# Point mutations in a minibinder against NADH dehydrogenase subunit E

The starting design is a 75-residue minibinder that rests its first and third helices against a largely helical site on NADH dehydrogenase subunit E from Rhodobacterales. All structures and changes in binding are computed, not measured.

Target sequence: MRKTMMMAVFMMGLAAPVAANPPLRDVQQIDDALYTVGLANEIRRKCPDISARFFKAISYLRALEDQARELGYSEAEIKAHLESDTEKKRLRARAADEMKAAGYKQNKQGYCALGRAEIAQKTEIGALLRVSR

Starting design: MSAEELLKVLSYMDARLPPALAELFRMMKEKAKKGELTEKTADEYIEMVMQMVKAADSDPEKVKRLYDKLYKMLQ

Backbone model:
Amino acid sequence: MRKTMMMAVFMMGLAAPVAANPPLRDVQQIDDALYTVGLANEIRRKCPDISARFFKAISYLRALEDQARELGYSEAEIKAHLESDTEKKRLRARAADEMKAAGYKQNKQGYCALGRAEIAQKTEIGALLRVSR
Amino acid sequence: MSAEELLKVLSYMDARLPPALAELFRMMKEKAKKGELTEKTADEYIEMVMQMVKAADSDPEKVKRLYDKLYKMLQ
Repeated sequence: MRKTMMMAVFMMGLAAPVAANPPLRDVQQIDDALYTVGLANEIRRKCPDISARFFKAISYLRALEDQARELGYSEAEIKAHLESDTEKKRLRARAADEMKAAGYKQNKQGYCALGRAEIAQKTEIGALLRVSR
Repeated sequence: MSAEELLKVLSYMDARLPPALAELFRMMKEKAKKGELTEKTADEYIEMVMQMVKAADSDPEKVKRLYDKLYKMLQ
């Protein structure tokens, strides 16, 4: 009786449904990648002296989508996440907080100083930017 | 940068942007296939596309001006 009950418990445990994927905002590698692209875009929008490497930025986004697919997310889930105004606003708020903590004012001069620092330090953000001439 | 990589990026954007821009993307893809499109020039064309998307609701004359300019540059 004990052996049969233990086997039934294991069999019921083996039949458990597949757990759903967490929201993409909780997948750190995806969220950090979107933060990187979003902050690069804010820098190029706010600083006239800095332009985007749009080709590299789009390639970066394509690679991010590939990573999400490899993790098991559907095309619909990925599209909804990338187009979400709620997620964009959250990531912009993170950028504002991190700029403030680093001592950058959220004006033209602050965005330019940040962008130049990222380019000079060869960060992932800086790799998506170039100084305009 | 390879023509294949340029075409992948252009196709990604074409699929996500308004159909009104499809002819410009067709022309950019043709230049990429012919080896006539560098990464820097592609960035410049994409910047003009993004300006058109930004202006679509507020400044239709700017959209028309940018479209005609880019179309001419792609001929």

Binder helix 1 lies across target Phe55, Ile58, Arg62 and Glu65. Helix 3 covers target Phe54 and Phe55 and meets the basic residues around them: Arg44, Arg45, Arg53, Lys56 and Arg130. Each mutation is made in the binder, on the best design so far, and is judged against that design.

(1) Consider phenylalanine in place of Asp43: predicted affinity falls sharply. The aspartate touches target Arg53 and Phe54, forms a salt bridge with Arg130 and hydrogen-bonds to the backbone of Phe54 and Phe55. A phenyl ring cannot make these polar bonds, which probably explains why the mutant has no reliable pose.

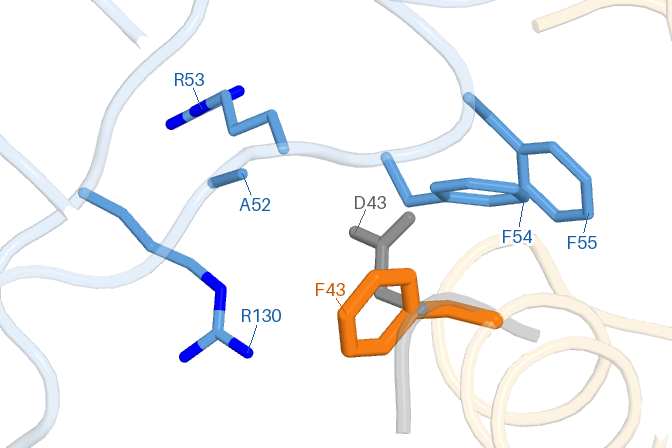
Phenylalanine (orange) in place of Asp43 (gray), with target Arg53, Phe54, Phe55 and Arg130 (blue). Throughout, dashed lines are the polar contacts of just the one model drawn; the text goes by what most predictions agree on, which may be fewer bonds.

(2) Alanine in place of Ile46 is predicted to make the binder far less potent at binding. The isoleucine rests on target Phe54, whereas the mutant cannot be placed with confidence. A methyl group is probably too short to cover that ring.

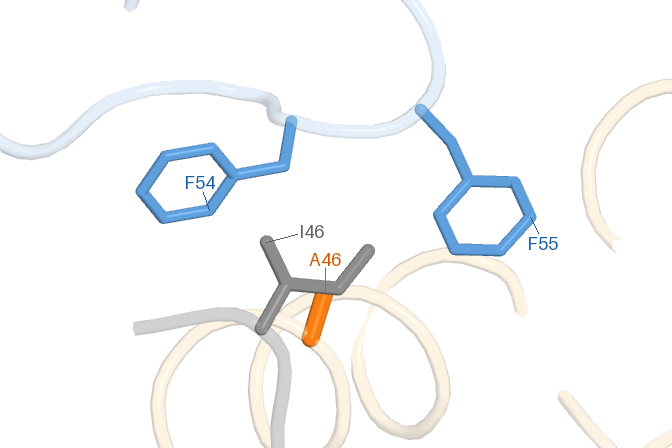
Alanine in place of Ile46, with target Phe54 and Phe55.

(3) The mutant with asparagine in place of Glu39 shows much poorer predicted binding. The glutamate lies against target Phe55 and pairs with Lys56. A shorter, neutral amide cannot form that salt bridge and suits a helix less well; either may contribute, but the mutant's pose is uncertain.

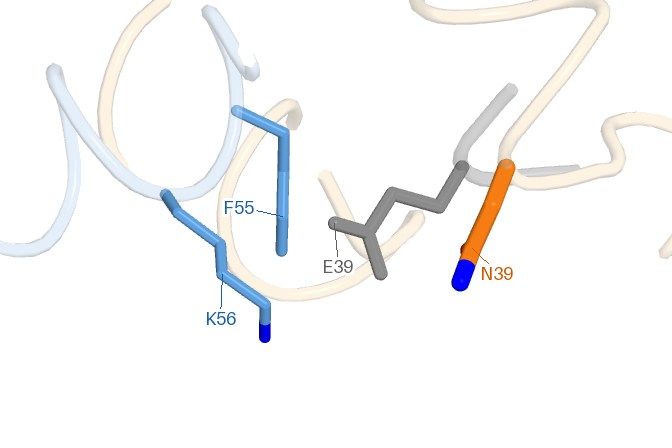
Asparagine in place of Glu39, overlaid on the earlier pose, with target Phe55 and Lys56.

(4) With phenylalanine in place of Arg16, predicted binding goes down steeply. The arginine forms a salt bridge with target Glu65, which an uncharged ring cannot replace. No dependable pose emerges, suggesting that this pair helps hold helix 1 in position.

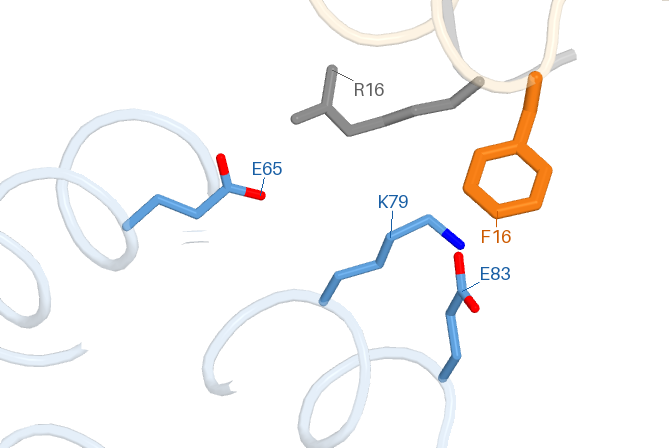
Phenylalanine in place of Arg16, overlaid on the earlier pose, with target Glu65, Lys79 and Glu83.

(5) Consider glutamate in place of Lys54: predicted affinity is greatly raised. The lysine holds a positive charge near target Arg45, whereas the glutamate lies against Arg45 and forms salt bridges with both it and Arg44. Repulsion appears to become attraction, and the mutation is carried forward.

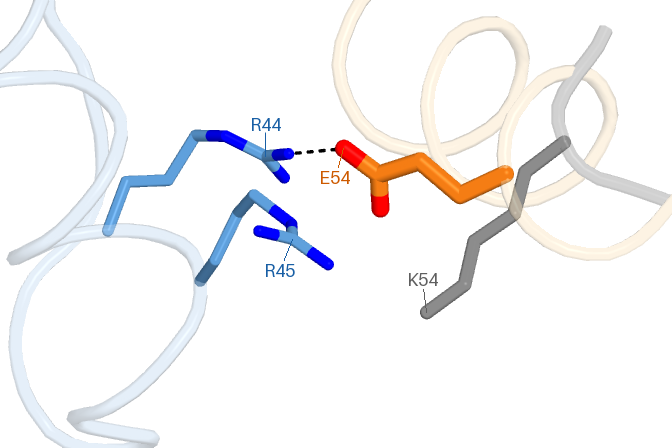
Glutamate in place of Lys54, with target Arg44 and Arg45.

(6) Lysine in place of Leu6 renders the modelled binding stronger. Both side chains touch target Phe55, so the contact at this position does not explain the gain. Binder Leu10 and Ala42 now reach that ring while Glu5 leaves it, perhaps reflecting a better fit around it. This mutation is also kept.

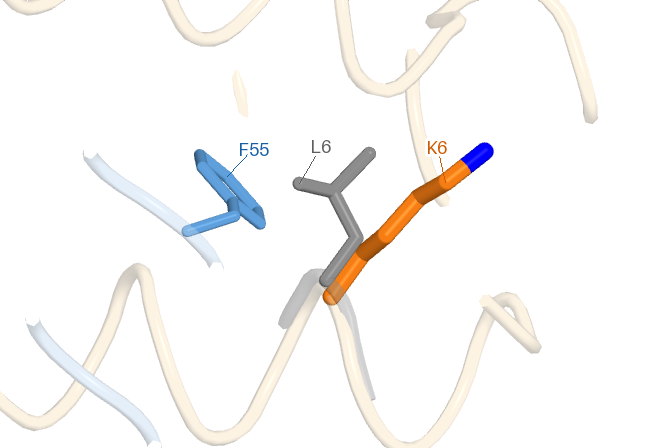
Lysine in place of Leu6, with target Phe55.

(7) The mutant with isoleucine in place of Tyr12 shows poorer computed binding. The tyrosine spans target Ile58, Arg62 and Glu65 and hydrogen-bonds to Glu65. Isoleucine keeps only Ile58 and Arg62. Losing Glu65 is a plausible cause, although contacts also change elsewhere, with binder Met13 gaining target Phe54 and Phe55 and binder Glu47 leaving Phe54.

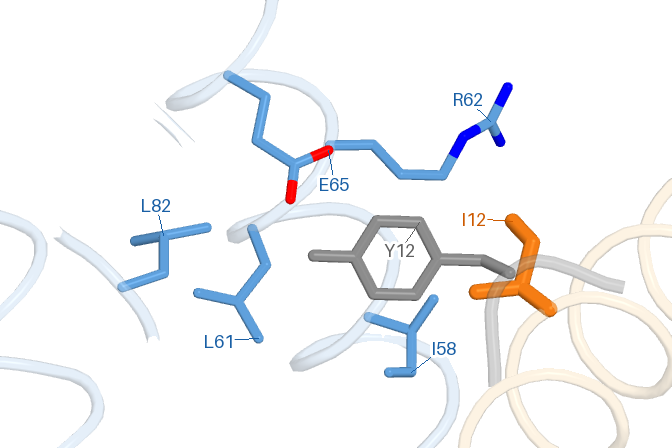
Isoleucine in place of Tyr12, with target Ile58, Arg62 and Glu65.

(8) With tryptophan in place of Tyr12, predicted binding stays about level. The indole keeps the tyrosine's contacts, including the hydrogen bond to target Glu65, and adds Leu61 without evident benefit. Either aromatic hydrogen-bond donor seems to serve, and Tyr12 is retained.

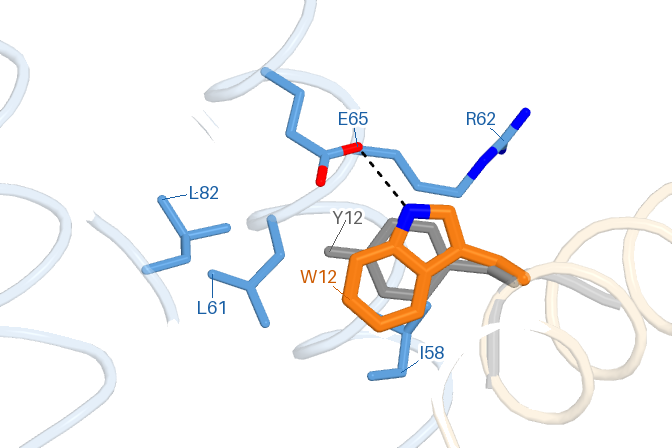
Tryptophan in place of Tyr12, with target Ile58, Leu61, Arg62 and Glu65.

(9) Consider glutamine in place of Glu47: expected affinity drops far below that of the best design so far. The glutamate touches target Phe54 and Arg44 and forms a salt bridge with the latter; the mutant has no trustworthy pose. Because glutamine is nearly the same size, the missing charge is the likely cause.

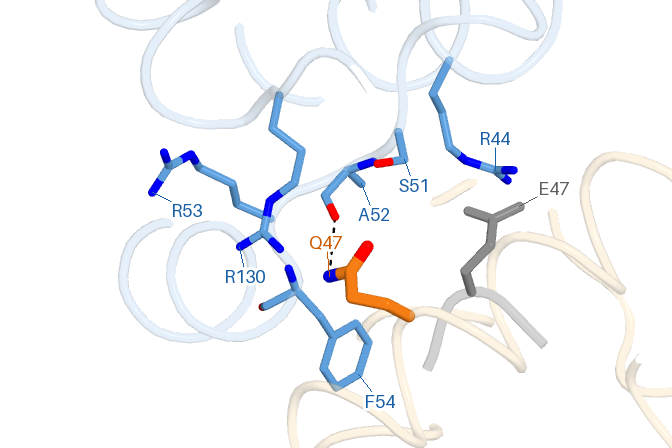
Glutamine in place of Glu47, with target Arg44, Arg53, Phe54 and Arg130.

(10) Leucine in place of Asp43 renders predicted binding far weaker, and the pose is uncertain. Leucine branches like aspartate but can neither pair with target Arg130 nor accept hydrogen bonds from the backbone of Phe54 and Phe55. As with phenylalanine, hydrophobic bulk appears no substitute for the carboxylate.

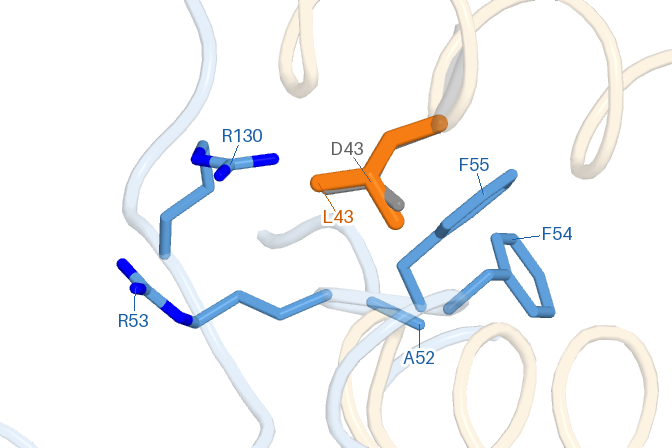
Leucine in place of Asp43, overlaid on the earlier pose, with target Arg53, Phe54, Phe55 and Arg130.

(11) The mutant with leucine in place of Tyr12 shows poorer predicted binding. Leucine reaches only target Arg62, giving up Ile58 and the hydrogen bond to Glu65. Elsewhere, binder Glu5 loses a salt bridge with target Arg62, and new contacts from binder Met13 and Lys40 apparently do not compensate.

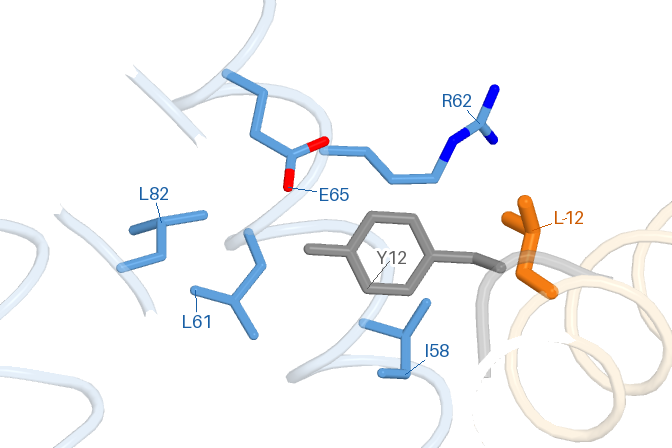
Leucine in place of Tyr12, with target Ile58, Arg62 and Glu65.

(12) With phenylalanine in place of Arg16, now alongside binder Lys6 and Glu54, computed binding again goes down sharply. The salt bridge to target Glu65 disappears, the ring finds no stable partner and the binder shifts. The gains made elsewhere do not seem to make this charge pair dispensable.

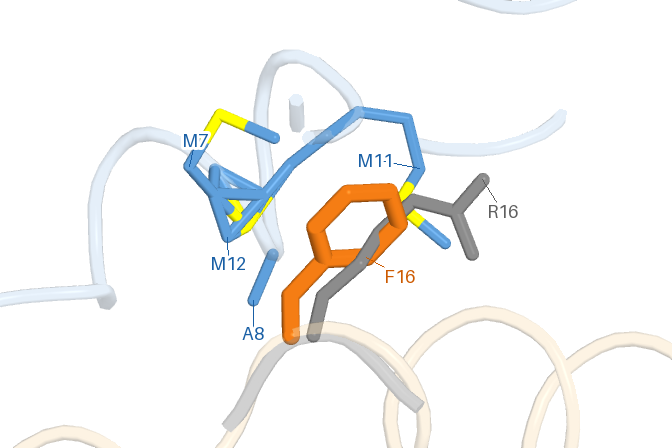
Phenylalanine in place of Arg16, with the earlier binder overlaid on the new pose and target Met7, Ala8, Met11 and Met12 drawn.

(13) Consider methionine in place of Tyr12: predicted affinity is lowered. Like isoleucine, methionine touches target Ile58 and Arg62 but loses Glu65, and binder Glu47 again leaves target Phe54. Even a flexible nonpolar chain seems to do only part of the tyrosine's job.

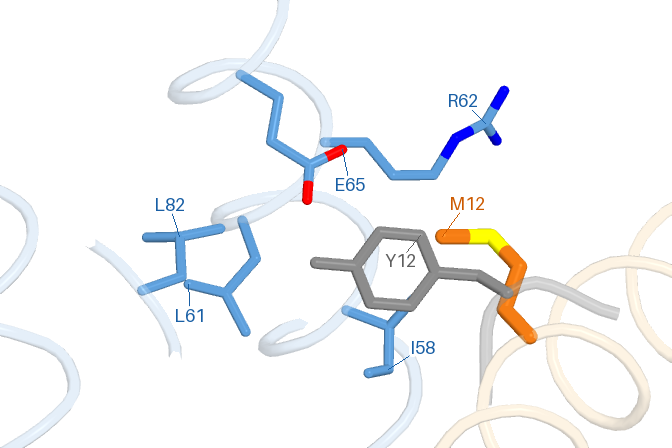
Methionine in place of Tyr12, with target Ile58, Arg62 and Glu65.

(14) Tryptophan in place of Ala42 renders the modelled binding weaker. Alanine touches only target Phe55, while tryptophan also reaches Phe54. However, binder Leu10 loses target Phe55 and binder Lys8 parts from target Arg62, so the large ring may crowd helix 1 away from its contacts.

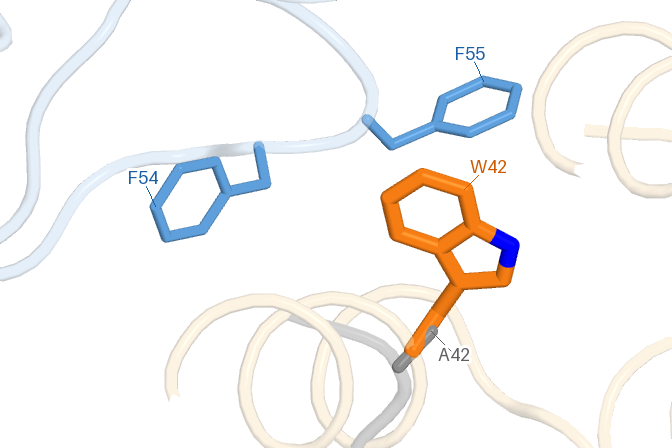
Tryptophan in place of Ala42, with target Phe54 and Phe55.

(15) The mutant with lysine in place of Tyr12 shows much poorer predicted binding. Lysine forms a salt bridge with target Glu65 but supplies none of the tyrosine's packing, and binder Glu5 and Lys8 both lose target Arg62. A polar link alone appears insufficient, and added positive charge near Arg62 may be a further cost.

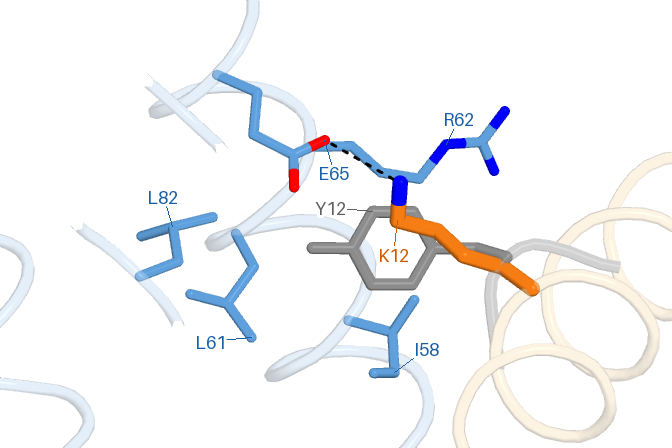
Lysine in place of Tyr12, with target Ile58, Arg62 and Glu65.

(16) With glycine in place of Glu39, expected binding goes down steeply, and no reliable pose remains. In the best design so far, this glutamate touches only target Phe55, which hardly explains so large a loss. Glycine, like asparagine, is a poor helix former, so both may destabilize the start of helix 3.

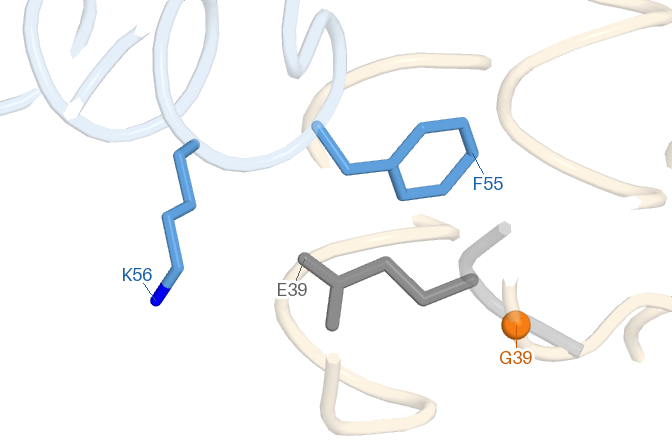
Glycine in place of Glu39, overlaid on the earlier pose, with target Phe55 and Lys56.

(17) Consider glycine in place of Ala42: predicted affinity is raised. Alanine rests on target Phe55, whereas glycine only grazes it. Binder Ile46 now reaches that ring as Glu39 leaves it, and binder Glu47 keeps its salt bridge to target Arg44 but no longer lies against it. Given the loss with tryptophan, extra room may let target Phe55 settle against helix 3. The mutation is carried forward.

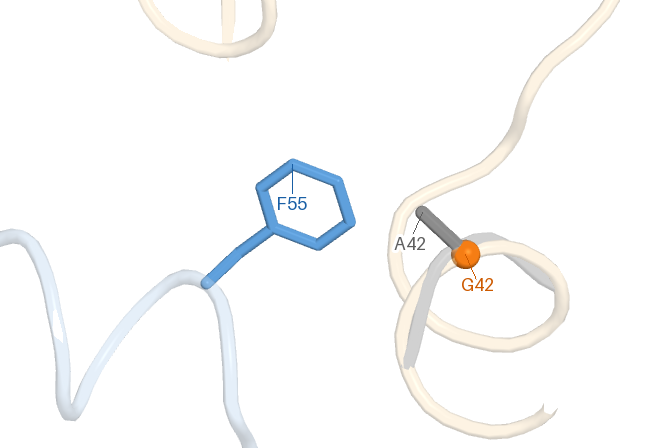
Glycine in place of Ala42, with target Phe55.

(18) Isoleucine in place of Val9 leaves the binder's predicted potency about the same. Both branched side chains contact target Phe55 and Ile58, and the extra carbon finds no new partner. Val9 is retained.

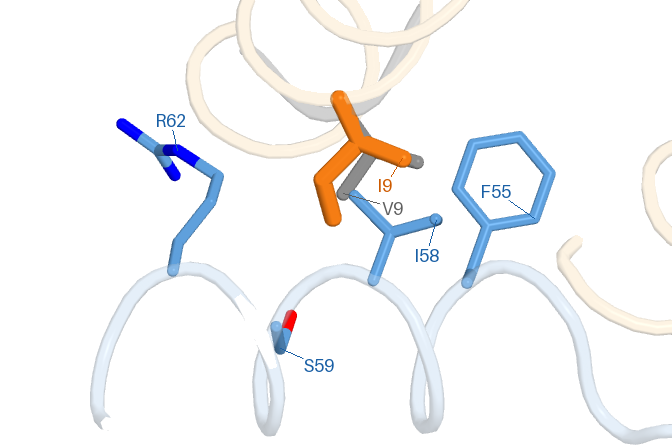
Isoleucine in place of Val9, with target Phe55, Ile58, Ser59 and Arg62.

(19) The mutant with proline in place of Leu10 shows far poorer computed binding. Leucine lies against target Phe55, whereas proline meets Leu61 in a shifted pose, and binder Met1 and Val9 also lose target Phe55. Proline lacks a backbone amide hydrogen and probably distorts helix 1.

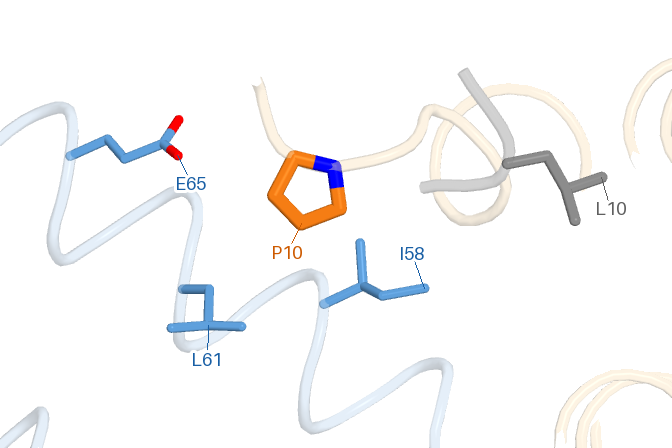
Proline in place of Leu10, with the earlier binder overlaid on the new pose and target Ile58, Leu61 and Glu65 drawn.

The best design overall carries lysine in place of Leu6, glycine in place of Ala42 and glutamate in place of Lys54. It is predicted to bind far better than the starting design, and its interface is modelled with confidence.

Final design: MSAEEKLKVLSYMDARLPPALAELFRMMKEKAKKGELTEKTGDEYIEMVMQMVEAADSDPEKVKRLYDKLYKMLQ

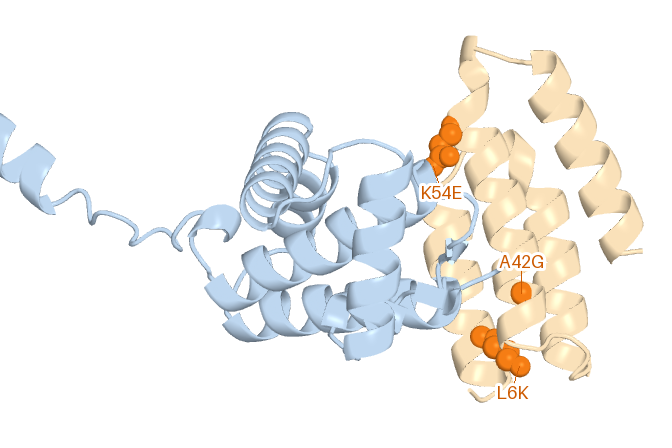
The final complex, with the target pale blue, the binder pale orange and the side chains that differ from the start as orange spheres.

The predictions favor a binder that surrounds target Phe54, Phe55 and Ile58 with nonpolar side chains and matches the charges around them. Binder Val9, Leu10, Met13, Ile46 and Met50 supply much of the packing. Position 9 tolerates isoleucine, position 46 needs more than alanine, and position 42 does best with glycine. Lysine is preferred to leucine at position 6, for reasons that remain unclear.

Around this core, the predictions favor carboxylates at binder positions 43, 47 and 54, facing target Arg130, Arg44 and Arg45, with Asp43 also bonding to the target backbone. They favor keeping binder Glu39 near target Lys56 and binder Arg16 opposite target Glu65. Position 12 does best with tyrosine or tryptophan, which both pack and hydrogen-bond. The changes to avoid are neutralizing these charge pairs, placing lysine at position 12 or 54, adding bulk at position 42, and putting proline at position 10 or glycine at position 39.